Changing a nanobody against Single-minded 2, residue by residue

The starting design is a 121-residue nanobody whose three binding loops lie against the beta strands of its target, the hemipteran protein Single-minded 2, or possibly one domain of it.

Target sequence: MFMFRASLDLKLIFLDARVSQLTGYEPQDLIEKTLYHYIHGNDIHNMRLSHHTLLLKGQVTTKYYRLLAKDGGWVWVQSYATIVHNSRSSRPHCIVSVNYVLR

Starting nanobody: QVQLQESGGGLVQAGGSLRLSCAASRSGVIIIVANWYRQPPGMQRELVATINPTGSTDYADSVKGRFTISRDRARNTVYLQMNSLKPEDTGVYYCNAPILDLEELSVYSYWGQGTQVTVSS

Modelled complex:
Amino acid sequence: MFMFRASLDLKLIFLDARVSQLTGYEPQDLIEKTLYHYIHGNDIHNMRLSHHTLLLKGQVTTKYYRLLAKDGGWVWVQSYATIVHNSRSSRPHCIVSVNYVLR
Amino acid sequence: QVQLQESGGGLVQAGGSLRLSCAASRSGVIIIVANWYRQPPGMQRELVATINPTGSTDYADSVKGRFTISRDRARNTVYLQMNSLKPEDTGVYYCNAPILDLEELSVYSYWGQGTQVTVSS
Repeated sequence: MFMFRASLDLKLIFLDARVSQLTGYEPQDLIEKTLYHYIHGNDIHNMRLSHHTLLLKGQVTTKYYRLLAKDGGWVWVQSYATIVHNSRSSRPHCIVSVNYVLR
Repeated sequence: QVQLQESGGGLVQAGGSLRLSCAASRSGVIIIVANWYRQPPGMQRELVATINPTGSTDYADSVKGRFTISRDRARNTVYLQMNSLKPEDTGVYYCNAPILDLEELSVYSYWGQGTQVTVSS
């Protein structure tokens, strides 16, 4: 499993180092990219529904979706995501996602 | 630090029931996936039950229909309801879970210390 942090529009801000073993990307390869660029076209609709639920309810567990790996293959992922709220007015809300990669 | 703590073990006669609990030691954490393992006397630790992020459950064949895993997100607690207990169910029961720490923004897997279950004939 690996964790990422993103803006509310799913632009990636931080990924833990476990992403490299599971997907082939280093964190810096993905920073400032939108998660949607790496999602299989057939999974986009369900992902947009999950994203909407996350913004509305503050948490979601996704269906399984395919993430493009660095080698050009697909890895199956299921994510639990939540919105993290700040008590400080200067920090924006962000999405934290825990991602389970199937083998 | 976060810790997992099991409770609810004990001595019970065959055919009886127990409910095990596993709780996170503080607030500000989320249990996403949880597992119950058991270690019978003189044997390796074995997986008994799993609850996945959607709440779907899976069980070892030896306990299907008798054991039920459940999760209370509000209490940060996972349960194992054990019915129709058999002497073969005797062992130390462990909970294991990855925990999302909302203060540290981190995810690590934790084990509890275990709780003894003894089923007498």

Residues are numbered sequentially along each chain, not by an antibody scheme. Structures and binding changes alike come from computer prediction, and none is measured.

In the nanobody's CDR1, Ile30 rests on the target's Tyr80, while Ile32 spans its Tyr80, Val98 and Tyr100. That same Tyr100 meets the nanobody's Val33 (CDR1), Pro53 (CDR2) and Pro98 (CDR3), and Pro98 also reaches the target's Met1. Further along CDR3, Leu100 covers the target's Val96 and Val98, and Leu105 lies against its Arg5 and Val84. The nanobody's Val107 touches the target's Met1, Met3 and Val98 and makes a backbone hydrogen bond to Arg18, on a target helix. Each variant is built on and compared with the working design, the best so far, which begins as this nanobody.

Changing proline 53 to histidine weakens predicted binding. The proline sits against the target's Tyr100, whereas the histidine variant cannot be placed reliably. A larger, more polar ring may fit poorly here, but there are no dependable contacts to confirm that.

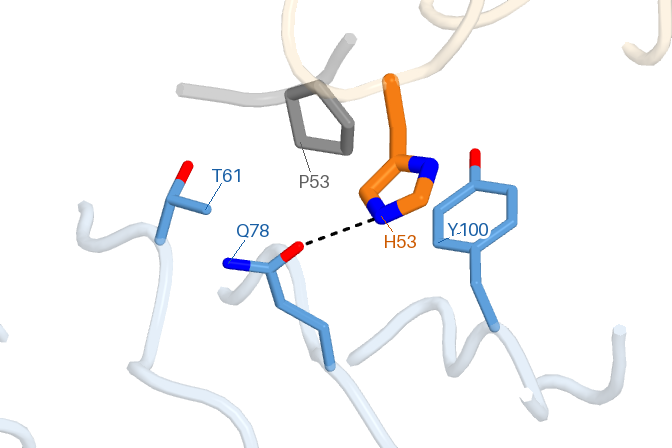
Proline 53 to histidine near the target's Thr61, Gln78 and Tyr100, with the old side chain gray, the new one orange and target residues blue, as in all close-ups. Each close-up shows one of several predicted models, with close polar atoms joined by dashes; some don't hold up in repeat predictions, and the text doesn't count them.

With proline 53 to asparagine and leucine 102 to histidine, the nanobody is predicted to bind much worse. Both changes put polar groups in place of hydrocarbon, one beside the target's Tyr100 and one where CDR3 grazes its Thr82 and Val84. The complex is again uncertain, and neither change can be singled out.

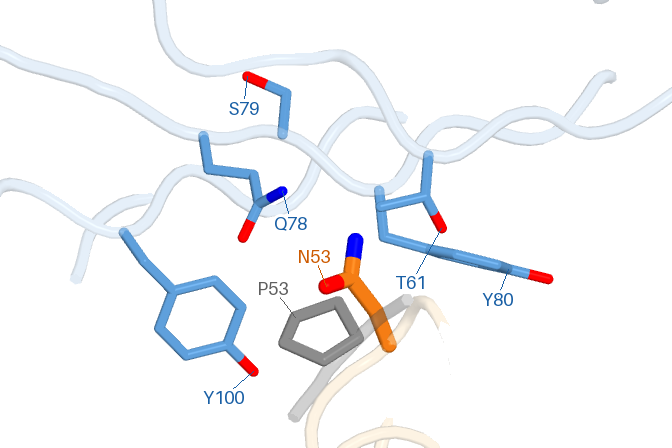
Proline 53 to asparagine, overlaid on the earlier pose, with target residues Thr61, Gln78, Ser79, Tyr80 and Tyr100.

A variant combining valine 33 to isoleucine, proline 53 to isoleucine and tyrosine 108 to glutamate is predicted to bind better. Ile33 keeps the valine's contact with the target's Tyr100. Ile53 holds that ring too and extends to the target's Thr61, Gln78 and Ser79, suggesting that a branched hydrocarbon fills space the proline leaves open. In CDR3, Glu108 brushes the target's Arg18, where the tyrosine has no lasting contact, and the nanobody's Arg73 now meets the target's Tyr80. The changes share the credit, and all three enter the working design.

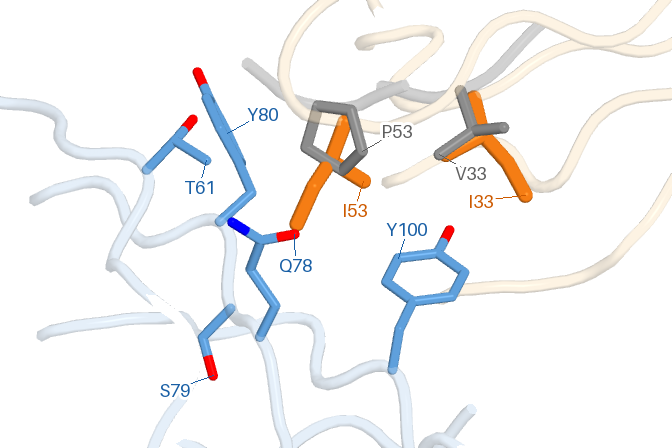
Proline 53 to isoleucine and valine 33 to isoleucine, with target residues Thr61, Gln78, Ser79, Tyr80 and Tyr100.

Changing leucine 100 to alanine makes predicted affinity fall sharply. The leucine covers the target's Val96 and Val98, but the alanine meets only its Met3. The nanobody's Leu102 and Leu105 move onto Val96, with Leu105 trading the target's Val84 for Phe14. This rearrangement apparently cannot replace a large nonpolar side chain over the valines, so Leu100 stays.

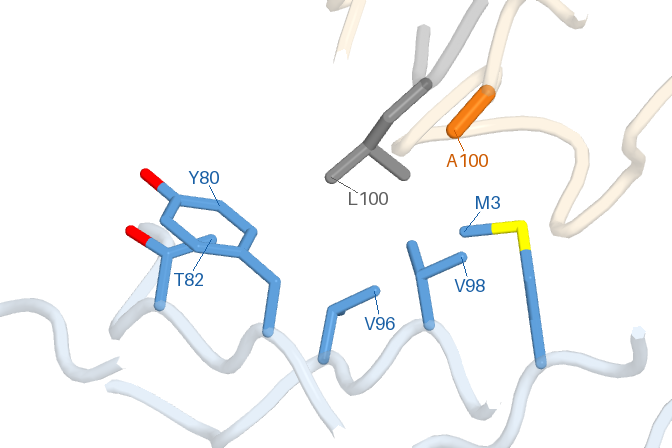
Leucine 100 to alanine, with target residues Met3, Tyr80, Thr82, Val96 and Val98.

Predicted binding is stronger with proline 98 to aspartate and valine 107 to alanine. The proline by now touches only the target's Met1, while Asp98 keeps that contact and also lies against the target's Tyr100 and hydrogen-bonds to it. Ala107 gives up the target's Met3 but retains Met1, Val98 and the backbone bond to Arg18. The nanobody's Glu108 forms a salt bridge with Arg18, and its Arg73 leaves the target's Tyr80. The new polar links plausibly outweigh the losses, though the two changes cannot be separated. Both join the working design.

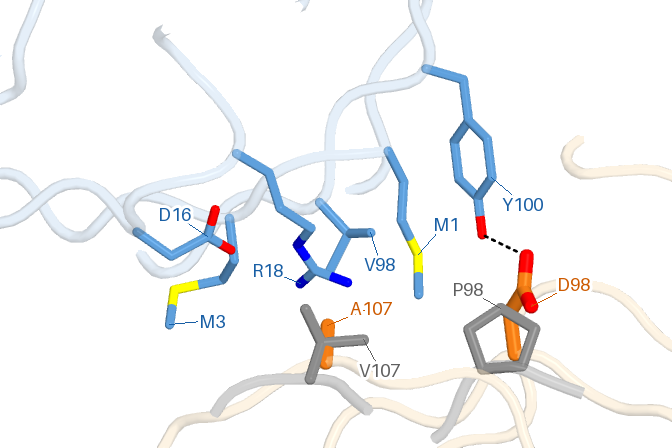
Valine 107 to alanine and proline 98 to aspartate, with target residues Met1, Met3, Asp16, Arg18, Val98 and Tyr100.

The variant with asparagine 52 to isoleucine is predicted to bind far worse. This CDR2 asparagine has no stable contact with the target. The isoleucine reaches the target's Tyr100, but the nanobody moves: its Ile32 and Ile33 lose their nonpolar contact with that ring, and Ile32 also leaves the target's Tyr80. A new backbone bond from Ile32 to Tyr100, and contacts from the nanobody's Thr54 to the target's Thr61 and Gln78, seem poor compensation.

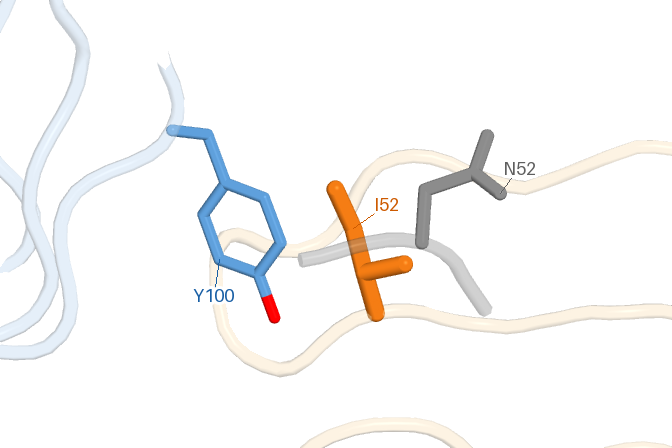
Asparagine 52 to isoleucine beside the target's Tyr100, with the old nanobody overlaid on the new pose.

Changing alanine 107 to glycine lowers predicted affinity. The backbone bond to the target's Arg18 survives, but contact with its Met1 and Val98 disappears, even as the nanobody's Leu100 gains the target's Tyr80. The alanine's methyl group probably earns its place, and glycine may also loosen the loop.

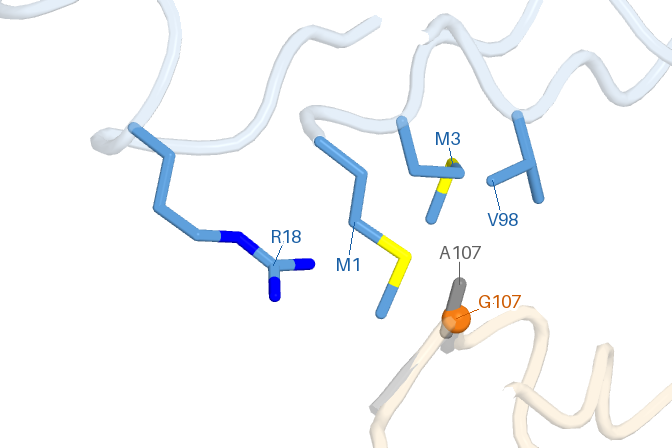
Alanine 107 to glycine, with target residues Met1, Met3, Arg18 and Val98.

With isoleucine 32 to valine, predicted binding is about the same. The shorter side chain still meets the target's Tyr80 and Tyr100 but no longer its Val98, and the nanobody's Leu100 picks up Tyr80. The tyrosine contacts may be the ones that matter most here. With no clear gain, the working design keeps Ile32.

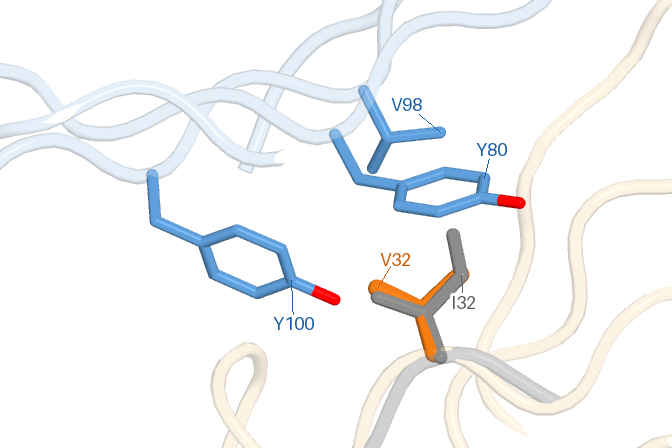
Isoleucine 32 to valine, with target residues Tyr80, Val98 and Tyr100.

Changing serine 106 to arginine raises predicted affinity. Both the old and the new CDR3 residue only skim the target's Met3, so the contacts do not explain the improvement. Arg106 becomes part of the working design.

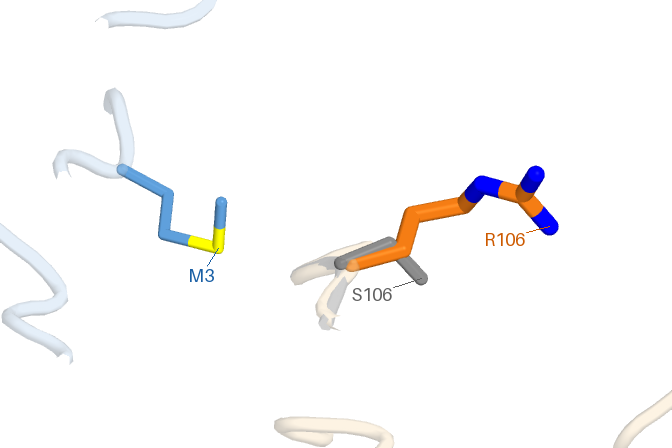
Serine 106 to arginine beside the target's Met3.

Together, isoleucine 32 to valine, isoleucine 33 to valine and aspartate 98 to tryptophan give much weaker predicted binding. All three positions let go of the target's Tyr100. Val32 lies on the target's Tyr80 and Val98, Val33 moves to its Met1, and Trp98 meets its Met1 and Arg18 without the aspartate's hydrogen bond. The nanobody's Ala107 also swaps the target's Val98 for Met3. Since Val32 alone is tolerated, the other changes or their combination probably cause the loss.

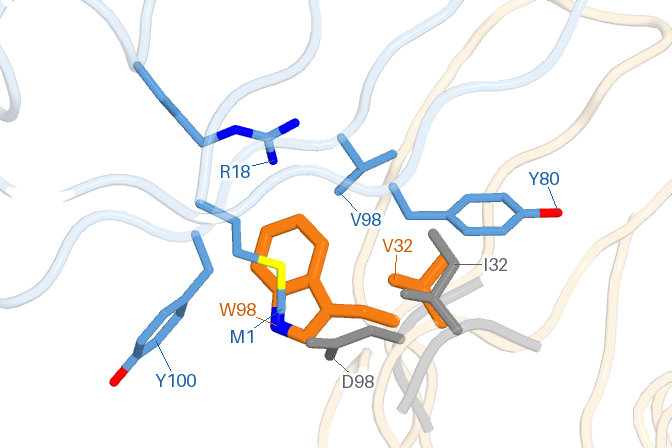
Isoleucine 32 to valine and aspartate 98 to tryptophan, with target residues Met1, Arg18, Tyr80, Val98 and Tyr100.

Predicted affinity falls steeply when serine 109 changes to leucine. The serine, in CDR3, has only glancing contact with the target's Met1, and the leucine variant has no trustworthy placement. Extra bulk may crowd this edge or reshape the loop, but the contacts leave the cause open.

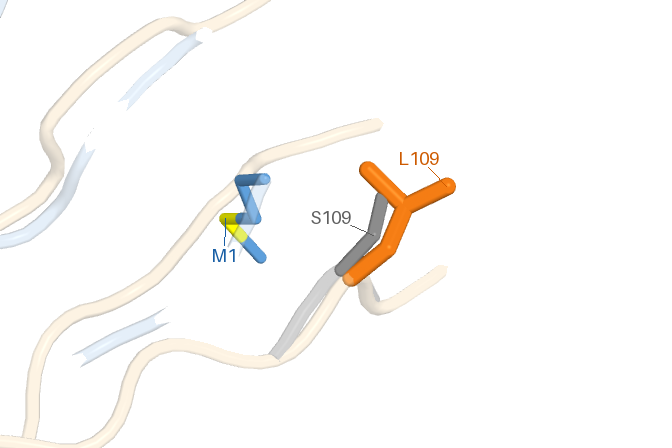
Serine 109 to leucine, overlaid on the earlier pose, beside the target's Met1.

A variant with threonine 54 to tyrosine, leucine 100 to glycine and leucine 105 to methionine is predicted to bind worse. Tyr54 leans on the target's Thr61 and hydrogen-bonds to its Gln78, both of which the threonine only brushes. Met105 leaves the target's Val84 and spreads over its Met3, Phe4, Arg5, Phe14 and Val96. The nanobody's Arg73 and Leu102 add hydrogen bonds, while its Ile53 loses the target's Ser79. Gly100, however, leaves the target's Val96 and scarcely reaches Val98. Given the alanine result at this position, the missing leucine is a likely cost, perhaps partly offset by the new contacts.

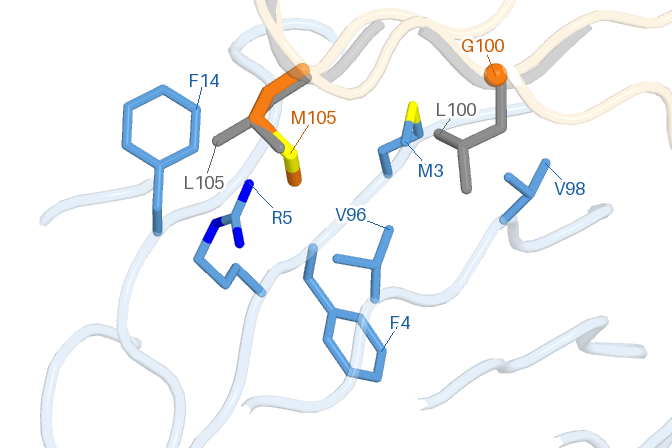
Leucine 105 to methionine and leucine 100 to glycine, with the old nanobody overlaid on the new pose and target residues Met3, Phe4, Arg5, Phe14, Val96 and Val98.

Combining isoleucine 53 to leucine, aspartate 98 to glutamate and leucine 105 to tyrosine greatly weakens predicted binding. In the working design, Ile53 has settled against the target's Thr61, Gln78, Ser79, Tyr80 and Tyr100, with a backbone bond to Thr61. The variant alters the branching there, lengthens the acid that bonds to Tyr100, and puts a ring where leucine meets the target's Arg5 and Val84. Its position is too uncertain to show which change is responsible.

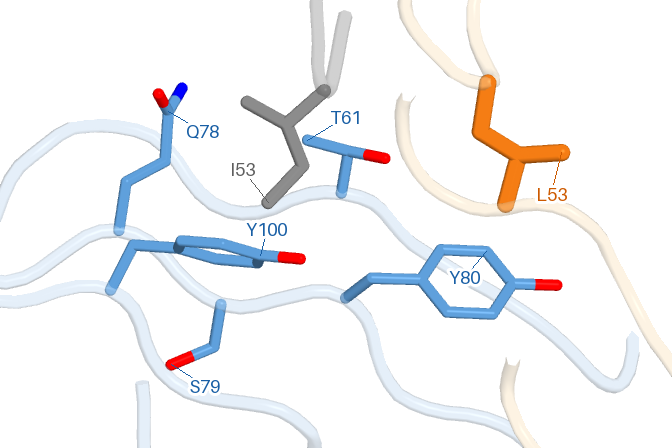
Isoleucine 53 to leucine, overlaid on the earlier pose, with target residues Thr61, Gln78, Ser79, Tyr80 and Tyr100.

With asparagine 52 to isoleucine and leucine 105 to asparagine, the nanobody is predicted to bind far worse. It adopts a different arrangement, in which position 52 goes from no steady contact to lying on the target's Tyr80, Val98 and Tyr100. Asn105 leaves the target's Val84, hydrogen-bonds to its Arg5 and touches its Phe14. These contacts belong to another binding mode, so they are not simple additions to the existing interface.

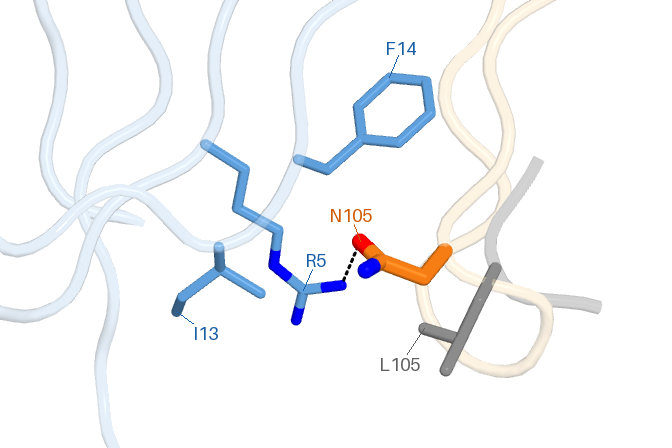
Leucine 105 to asparagine, with the old nanobody overlaid on the new pose and target residues Arg5, Ile13 and Phe14.

Changing leucine 105 to asparagine on its own also makes predicted binding much weaker, and no reliable complex emerges. The leucine lies against the target's Val84 and Arg5, whose side chain has a long hydrocarbon stem. A shorter, polar amide is presumably a poor match for that surface.

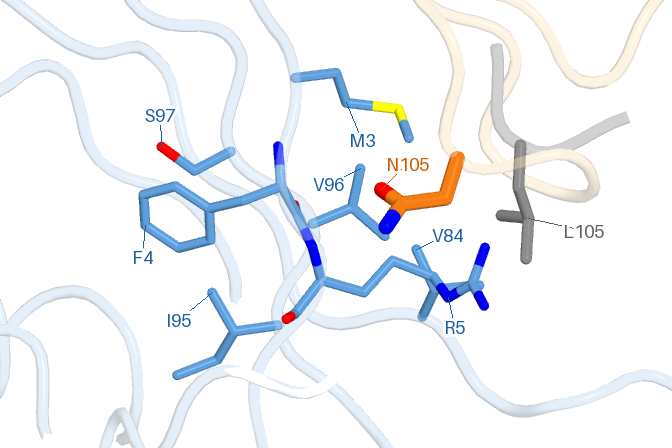
Leucine 105 to asparagine, overlaid on the earlier pose, with target residues including Met3, Arg5, Val84 and Val96.

Pairing isoleucine 32 to valine with leucine 105 to asparagine sharply lowers predicted affinity. Asn105 hydrogen-bonds to the target's Arg5 but loses its Val84, and the nanobody slides. Position 32 moves from the target's Tyr80, Val98 and Tyr100 to its Met3 and Val96, while the nanobody's Ile30 leaves Tyr80 and its Ile53 leaves the target's Thr61 and Gln78. The earlier single changes point to Asn105 as the main cause.

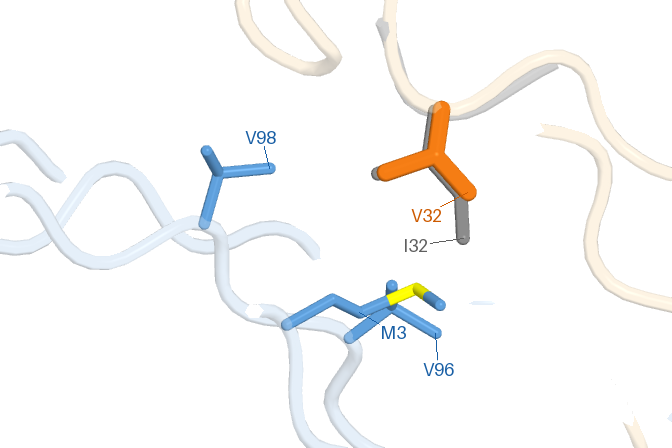
Isoleucine 32 to valine, with the old nanobody overlaid on the new pose and target residues Met3, Val96 and Val98.

The variant with arginine 106 to glycine and glutamate 108 to aspartate is predicted to bind worse. Position 106 still grazes the target's Met3, and Asp108 preserves the salt bridge to its Arg18, so the contacts offer no explanation. Losing the arginine that helped earlier may contribute, but the shorter acid could matter too.

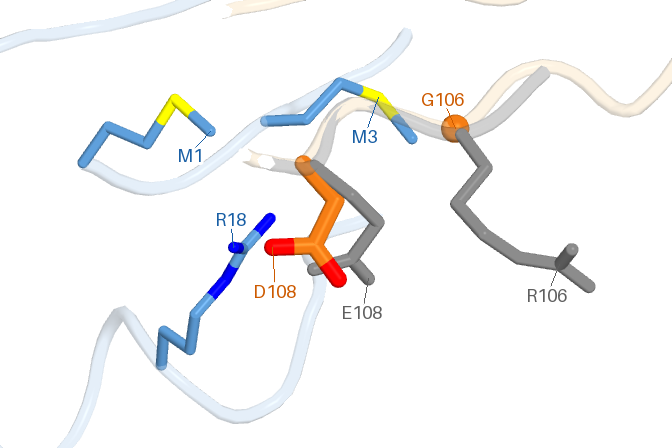
Glutamate 108 to aspartate and arginine 106 to glycine, with target residues Met1, Met3 and Arg18.

Changing asparagine 52 to isoleucine alone, now with Arg106 present, again gives far weaker predicted binding. This time the nanobody cannot be positioned with any certainty. Although the asparagine makes no lasting target contact, it may support the shape of CDR2, or the isoleucine may favor competing arrangements.

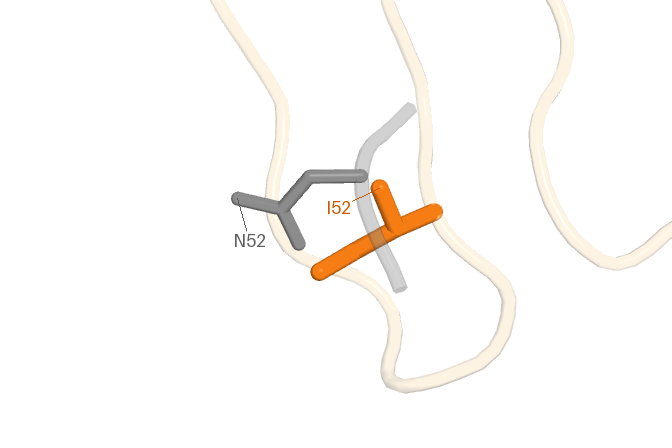
Asparagine 52 to isoleucine, overlaid on the earlier pose, with no target residue near enough to draw.

The best design overall is the working design carrying Ile33, Ile53, Asp98, Arg106, Ala107 and Glu108. It is predicted to bind far better than the starting nanobody, and its interface is modelled with confidence.

Final nanobody: QVQLQESGGGLVQAGGSLRLSCAASRSGVIIIIANWYRQPPGMQRELVATINITGSTDYADSVKGRFTISRDRARNTVYLQMNSLKPEDTGVYYCNADILDLEELRAESYWGQGTQVTVSS

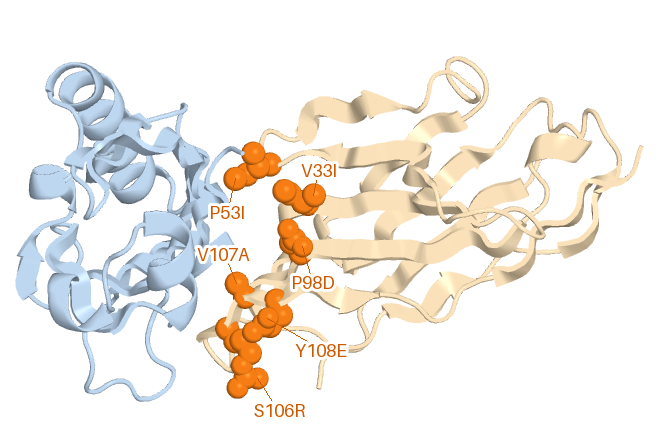
The whole final complex, with the target pale blue, the nanobody pale orange and the side chains that differ from the start as orange spheres.

For this target, the predictions favor nonpolar cover across its strands. The nanobody's Ile30, Ile32, Ile33 and Ile53 gather around the target's Tyr80 and Tyr100, with valine tolerated at position 32. In CDR3, leucines suit position 100, over the target's Val96 and Val98, and position 105, against its Arg5 and Val84. Position 107 does better with a small nonpolar side chain than with none. The favored polar contacts are a hydrogen bond from the nanobody's Asp98 to the target's Tyr100, and links to the target's Arg18 from the backbone at 107 and an acid at 108, though neither acid is tested alone. Arginine is preferred at 106 for reasons the contacts do not reveal.

The predictions disfavor shrinking the nanobody's Leu100, histidine at 53, asparagine at 105 and glycine at 107. They also argue against isoleucine at 52 and leucine at 109, where small polar residues are worth keeping even though they hardly meet the target.